The target was the acetolactate synthase small subunit from Bacilli.

Target sequence: MQQHTISVLVNDQPGVLTRVATLFGQRGFNIDSITVGGTEEQGLSRMIISTGGDDRQINQLMKQLHKLIDVISVTNLSENPFVSRELALIKVTASPSQLAELNGIVEPFRAAIVDVGPSSLIVQVTGDTEKIDALLVLLQSYGVIELTRTGSVAMARSIVPVTAAATV

Starting minibinder sequence: SDDFSEERLERLKEWFEEVMEHFEEKIERLEERLDDEEDEEALERAKSILEKVREVFKEMLENPEEFREILRQFRNQ

Predicted structure:
């Protein structure tokens, strides 16, 4: 079972998110994440949906999404190179004496400590799923008290004639 | 799924290798510049952090299923 990142461009009308999510549920697709936001055009919204399934199942889902009245386009970003970014806030157990150590740990992730309390702190990190997962695994040794993730925003990479850009 | 877990674990290893390299380079630079107590404290912190990262990486190599379970937990939010 493969992970797919689906981009759905919609008219920003009441009920469109519900109809999209209902279709995923009716077909038995688990939504691992969904991020909805505005686009470069007024009145349009873009949904970035992460879900698992084989290629046949995903192609059928995409055809059914296209049939929804407010759906303008459906793209499987996973078929071509794409950029994906997510923000996470991670609250970890920490004493004040560990602040310098934790600043050091988050540095190579270009993450930042955004809140410091008497027995915990909050780390902000932006990146792809693997970057955030690596930081979470490392921070687990302190104890992750609370995690909130936005879900990914994503778009297809620019076409390059000779070599693909590195992804990091 | 097994494909998801294996691919993610491999990319996770690549991240840890980059982090270890970062601290190895930082330690080398700090050892060349030791002039005062703040430099010594920074060096000791960098060494402590590198040891922690190496320990997590070693456990990942030795116990990959435990780490696949951790990744699944973070995925199902």

All structures and binding effects here were predicted from computer-built interfaces, not measured.

The first variant combined R11Y, F16L and F23L in the binder's first helix. Arg11 had formed a salt bridge with the target's Glu130, Phe16 had covered the target's Ala134, Val137 and Leu138, and Phe23 had rested on its Pro108. The modelled interaction got much weaker, so the parent sequence stayed. Tyr11 reached Glu130 without the charge pairing, Leu16 kept only Leu138, and Leu23 merely grazed the target's Gly104. The smaller leucines probably left nonpolar surface uncovered, though no single edit could be blamed.

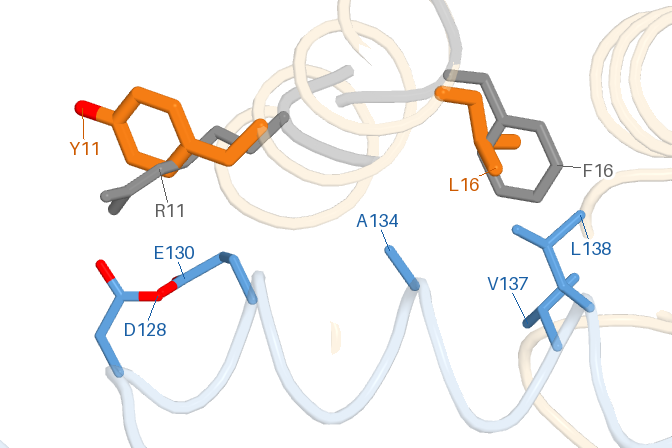
F16L and R11Y near the target's Glu130, Ala134, Val137 and Leu138, with old side chains gray, new ones orange and target residues blue. In every panel, a dashed line is a polar contact in that particular model; the text follows the consensus of the predictions, so the two can differ.

S1Y, R11N and V19L came next. The binder's terminal Ser1 had hydrogen-bonded to the backbone of the target's Met1, Arg11 had paired with Glu130, and Val19 had sat against the target's Pro108 and Phe109. Predicted binding hardly moved, and none was kept. Tyr1 only brushed Met1, Asn11 offered Glu130 a hydrogen bond, and Leu19 kept valine's partners. The salt bridge at position 11 thus seemed dispensable, at least with a polar replacement.

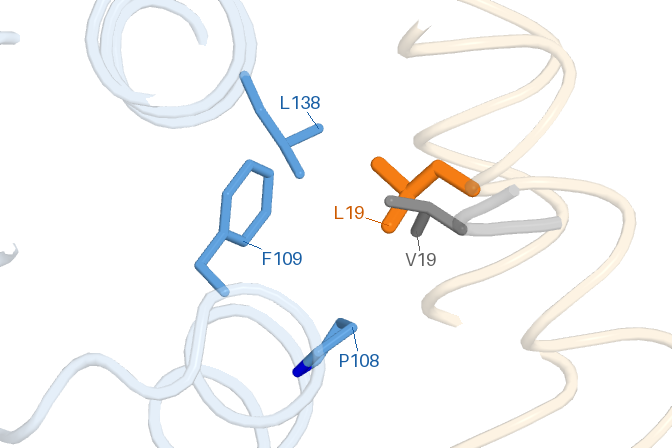
V19L beside the target's Pro108, Phe109 and Leu138.

Another variant joined F16I with V53L and V56I in the second helix. The binder's Phe16 had spanned the target's Ala134, Val137 and Leu138, while Val53 had touched Leu138 and Val56 had just reached Val137 and Leu138. This was a far poorer predicted binder and was dropped. No reliable bound arrangement emerged, so the new contacts were unknown. Reshaping several side chains around the target's Leu138 may have spoiled their fit.

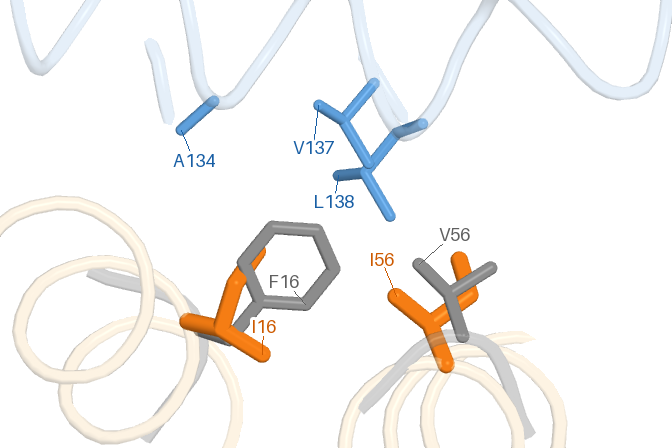
F16I and V56I near the target's Ala134, Val137 and Leu138.

K52A shortened a second-helix lysine that had lain against the target's Tyr142. The edit was expected to hurt and was not retained. Ala52 had no lasting contact with the target. Lysine carries a hydrocarbon stretch beneath its charge, and a methyl group probably lacked the reach to replace it.

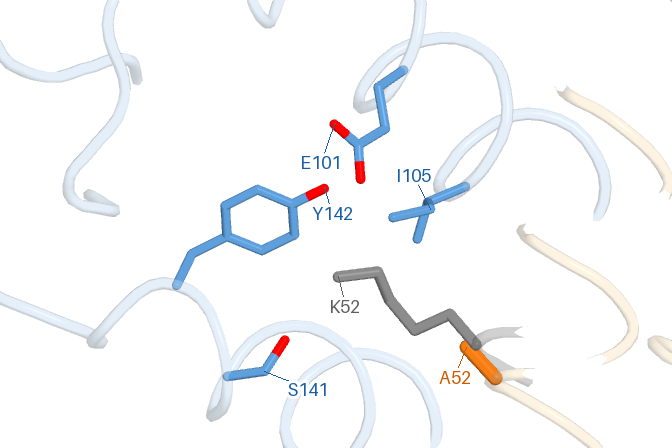
K52A with the target's Glu101, Ile105, Ser141 and Tyr142.

L12V altered a first-helix leucine that had touched the target's Asp133 and Ala134. The modelled interaction got stronger, and this variant became the parent sequence. Val12 touched the same residues, so the contacts did not explain the gain. A shorter side chain may simply have fitted more comfortably against the target helix.

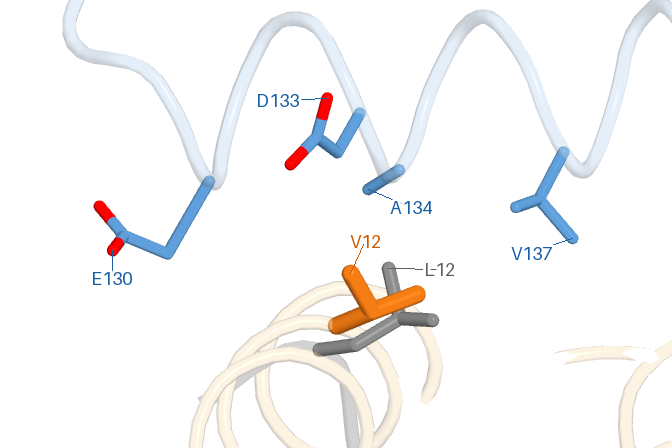
L12V beside the target's Glu130, Asp133, Ala134 and Val137.

With F23M, methionine replaced the binder ring that had rested on the target's Pro108. The result was a poorer predicted binder, leaving the parent sequence unchanged. Met23 still met Pro108, but the binder's Lys26 lost its salt bridge to the target's Glu107, while the binder's His22 gained a hydrogen bond there. Aromatic faces stack well on proline, and a flexible chain was probably a less effective substitute.

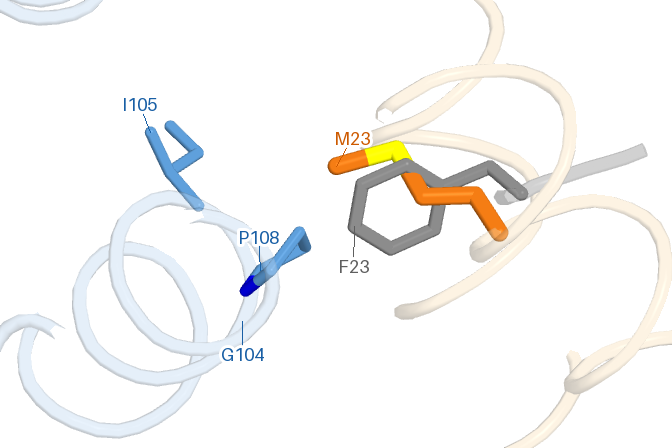
F23M near the target's Gly104, Ile105 and Pro108.

R8E, F23D and V56I were then tried together. The binder's Arg8 had paired with the target's Asp133, Phe23 had covered Pro108, and Val56 had lightly touched the target's Val137, Leu138 and Ser141. These edits were expected to hurt badly and were discarded. The model found no dependable way to seat this binder. Plausibly Glu8 was repelled by Asp133 and Asp23 put a charge against nonpolar surface, but their effects could not be separated.

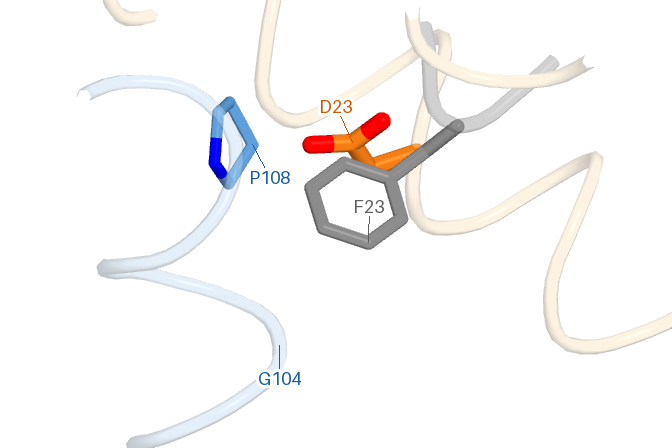
F23D facing the target's Gly104 and Pro108.

K52L returned to the binder lysine lying along the target's Tyr142. The modelled interaction was about as strong as before, and the parent sequence kept lysine. Leu52 contacted the target's Leu138 instead. Elsewhere, the binder's Phe74 gained contact with the target's Gln140, and its Ile49 lost contact with the target's Glu101. Set beside the alanine result, this suggested that position 52 needed enough bulk to reach the target more than it needed a charge.

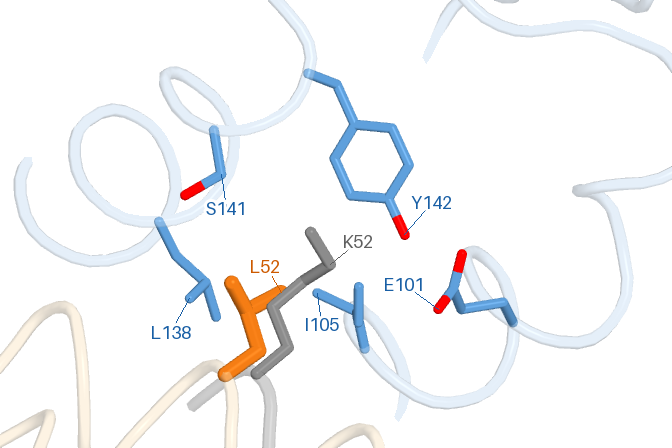
K52L among the target's Glu101, Ile105, Leu138, Ser141 and Tyr142.

H22F changed a first-helix histidine that had touched the target's Pro108. This made a better predicted binder, and the edit was carried forward. Phe22 lay against both Pro108 and the target's Glu107. Its larger, less polar ring probably covered the proline and the glutamate's hydrocarbon portion more effectively.

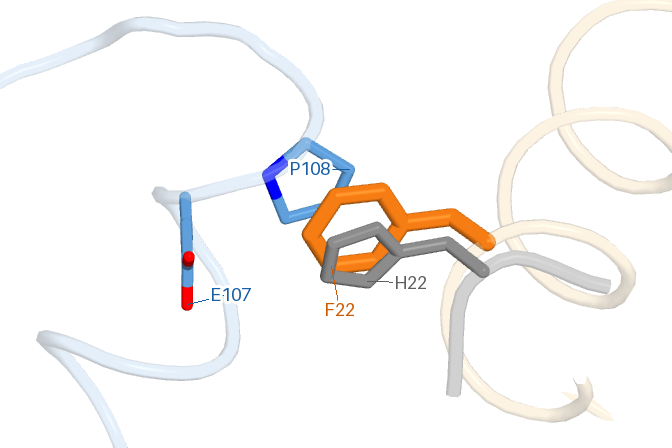
H22F beside the target's Glu107 and Pro108.

The following variant paired V56I with I70L and L71I in the third helix. The binder's Val56 had skimmed the target's Val137 and Leu138, Ile70 had made no consistent target contact, and Leu71 had touched the target's Asp133 and Val137. Together the edits were expected to help, and all entered the parent sequence.

Ile56 now sat firmly against Leu138, Leu70 reached the target's Val137 and Gln140, and Ile71 kept leucine's partners. The binder's Arg75 gained salt bridges to the target's Glu130 and Asp133, while its Arg8 lost the one to Asp133. Fuller nonpolar packing and the new charge pairing could both have contributed, with no edit individually credited. V56I had also appeared in two much poorer predicted binders, which suggested that the accompanying edits mattered there.

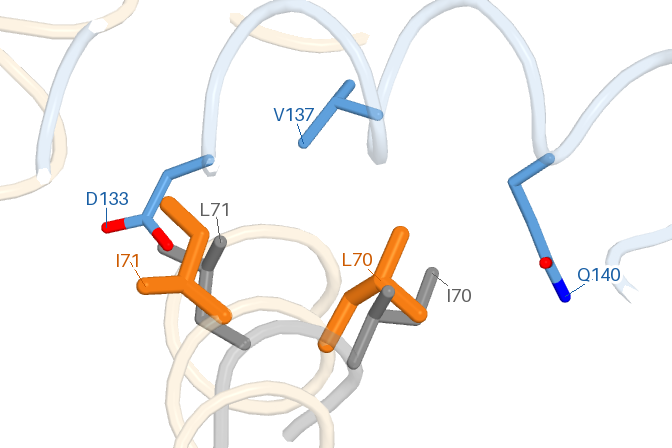
L71I and I70L near the target's Asp133, Val137 and Gln140.

F22M, K26Y and I49A followed. The binder's Phe22 had covered the target's Glu107 and Pro108, Lys26 had paired with Glu107, and Ile49 in the second helix had rested on the target's Gly104 and Ile105. The modelled interaction weakened sharply, and the variant was set aside. Met22 kept only Pro108, Ala49 kept only Ile105, and Tyr26 made no persistent contact. The binder's Arg45 and Lys52 also lost their contact and salt bridge, respectively, with the target's Glu101. The combined loss of packing and charge pairing along this helix was the likely cause.

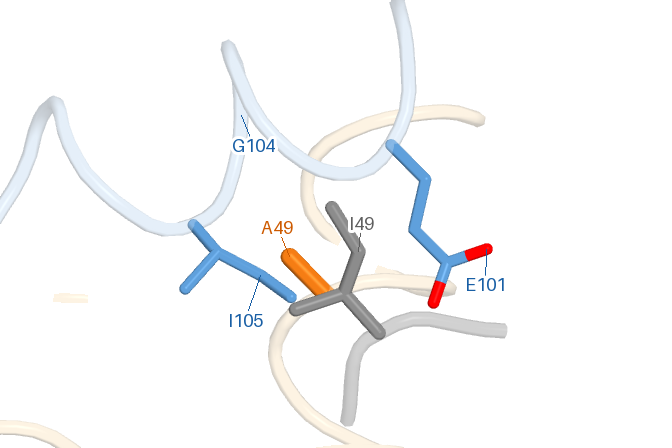
I49A near the target's Glu101, Gly104 and Ile105.

D3E lengthened an acidic residue near the binder's N-terminus that had not regularly touched the target. It was predicted to make little difference and was not adopted. Glu3 also stayed off the interface, as might be expected for such a conservative change.

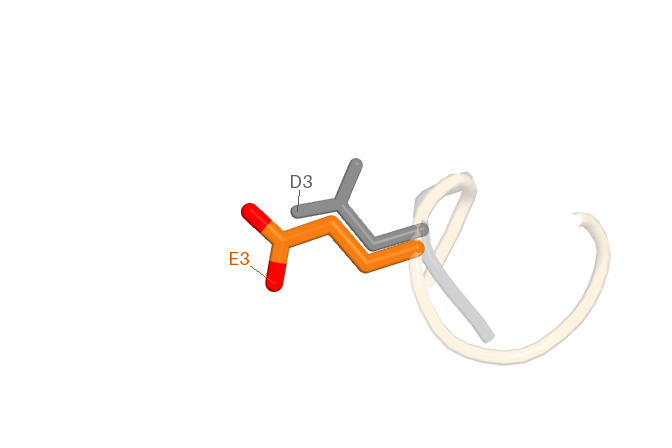
D3E, with no target residue close enough to be drawn.

F4Q, F22I and L70M made up another variant. The binder's Phe4 had touched the target's Gln3, Phe22 its Glu107 and Pro108, and Leu70 its Val137 and Gln140. This was a comparable predicted binder, so the parent sequence stood. Gln4 only grazed the target's N-terminal residues, Ile22 kept Pro108, and Met70 kept leucine's partners. The salt bridge from the binder's Lys52 to the target's Glu101 disappeared. Apparently neither that bridge nor the rings at positions 4 and 22 were essential in this combination.

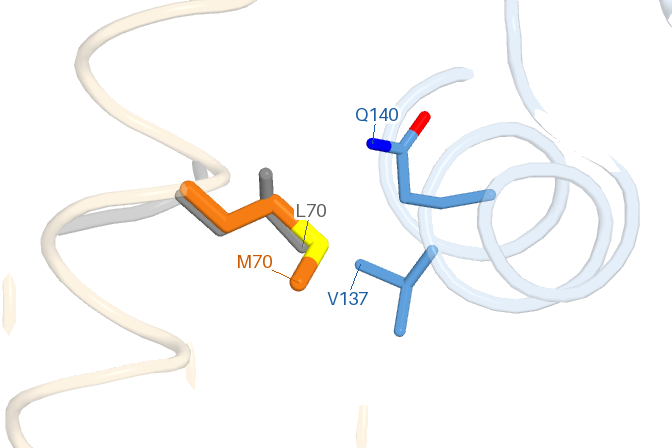
L70M beside the target's Val137 and Gln140.

In the variant with R8V, F16Y and L70V, the binder's Arg8 had by now only brushed the target's Gln3. Phe16 had covered the target's Ala134, Val137 and Leu138, and Leu70 had met its Val137 and Gln140. Modelled binding stayed roughly level, and the edits were not kept. Tyr16 lay against Ala134 and hydrogen-bonded to the backbone of Ala134 and Leu138. Val8 skimmed the target's Glu130 and Asp133, and Val70 kept only Gln140. The binder's Val12 also shifted from Asp133 to Glu130, and its Lys52 reached Leu138. Given the leucine and isoleucine variants, position 16 seemed to prefer an aromatic ring, although it was never edited alone.

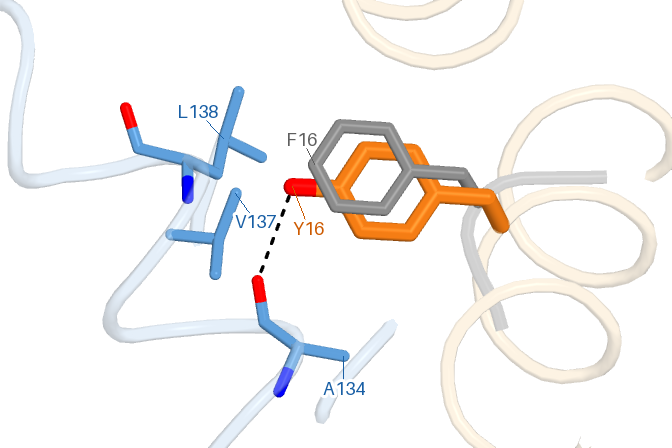
F16Y near the target's Ala134, Val137 and Leu138.

W15V replaced a first-helix tryptophan that had touched the target's Phe109, Lys131 and Ala134. The edit was expected neither to help nor to hurt much, and tryptophan stayed. Val15 kept only Ala134, and the binder's Lys52 again lost its salt bridge with the target's Glu101. The contacts did not explain why losing so large a side chain cost so little.

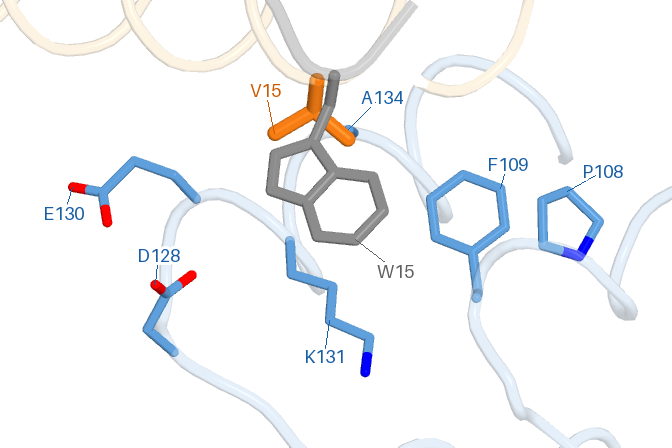
W15V with the target's Pro108, Phe109, Glu130, Lys131 and Ala134.

The best design overall carried L12V, H22F, V56I, I70L and L71I. It was a far better predicted binder than the start, with a confidently modelled interface.

Final sequence: SDDFSEERLERVKEWFEEVMEFFEEKIERLEERLDDEEDEEALERAKSILEKVREIFKEMLENPEEFRELIRQFRNQ

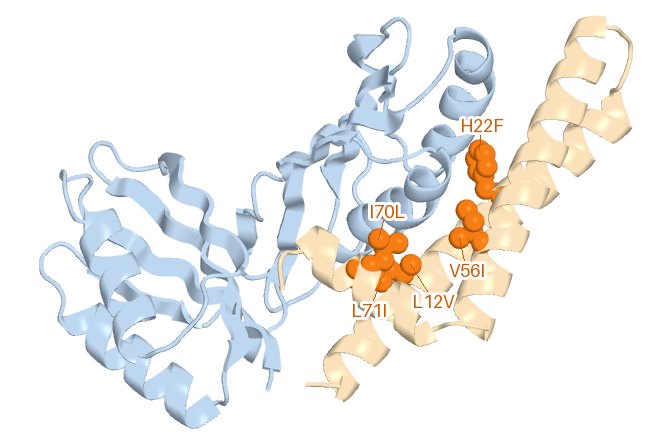
The final complex, with the target pale blue, the binder pale orange and side chains that differ from the start as orange spheres.

The predictions favored a binder that covered two largely nonpolar patches on the target's helices. Around the target's Ala134, Val137 and Leu138, they favored a compact valine at binder position 12, probably an aromatic ring at 16, and aliphatic side chains at 53, 56, 70 and 71. Around the target's Gly104, Ile105, Pro108 and Phe109, they favored phenylalanine at binder position 23 and phenylalanine over histidine at 22, supported by nonpolar residues at 19 and 49. Position 52 needed reach, which either lysine or leucine supplied. The binder's Phe74 extended the interface to the target's Leu136, Gln140, Val144 and Leu147, but was never varied.

At the acidic edges, the best model paired the binder's Lys26 with the target's Glu107 and its Arg75 with Glu130 and Asp133, though salt bridges from binder positions 11 and 52 appeared dispensable. Binder positions 3, 4 and 15 looked tolerant. The predictions argued against replacing Phe23 with methionine or trimming position 52 to alanine. Less certainly, since these edits came in combinations, they also argued against aliphatic residues at 16, leucine at 23, acidic residues at 8 and 23, and giving up Lys26 and Ile49 together.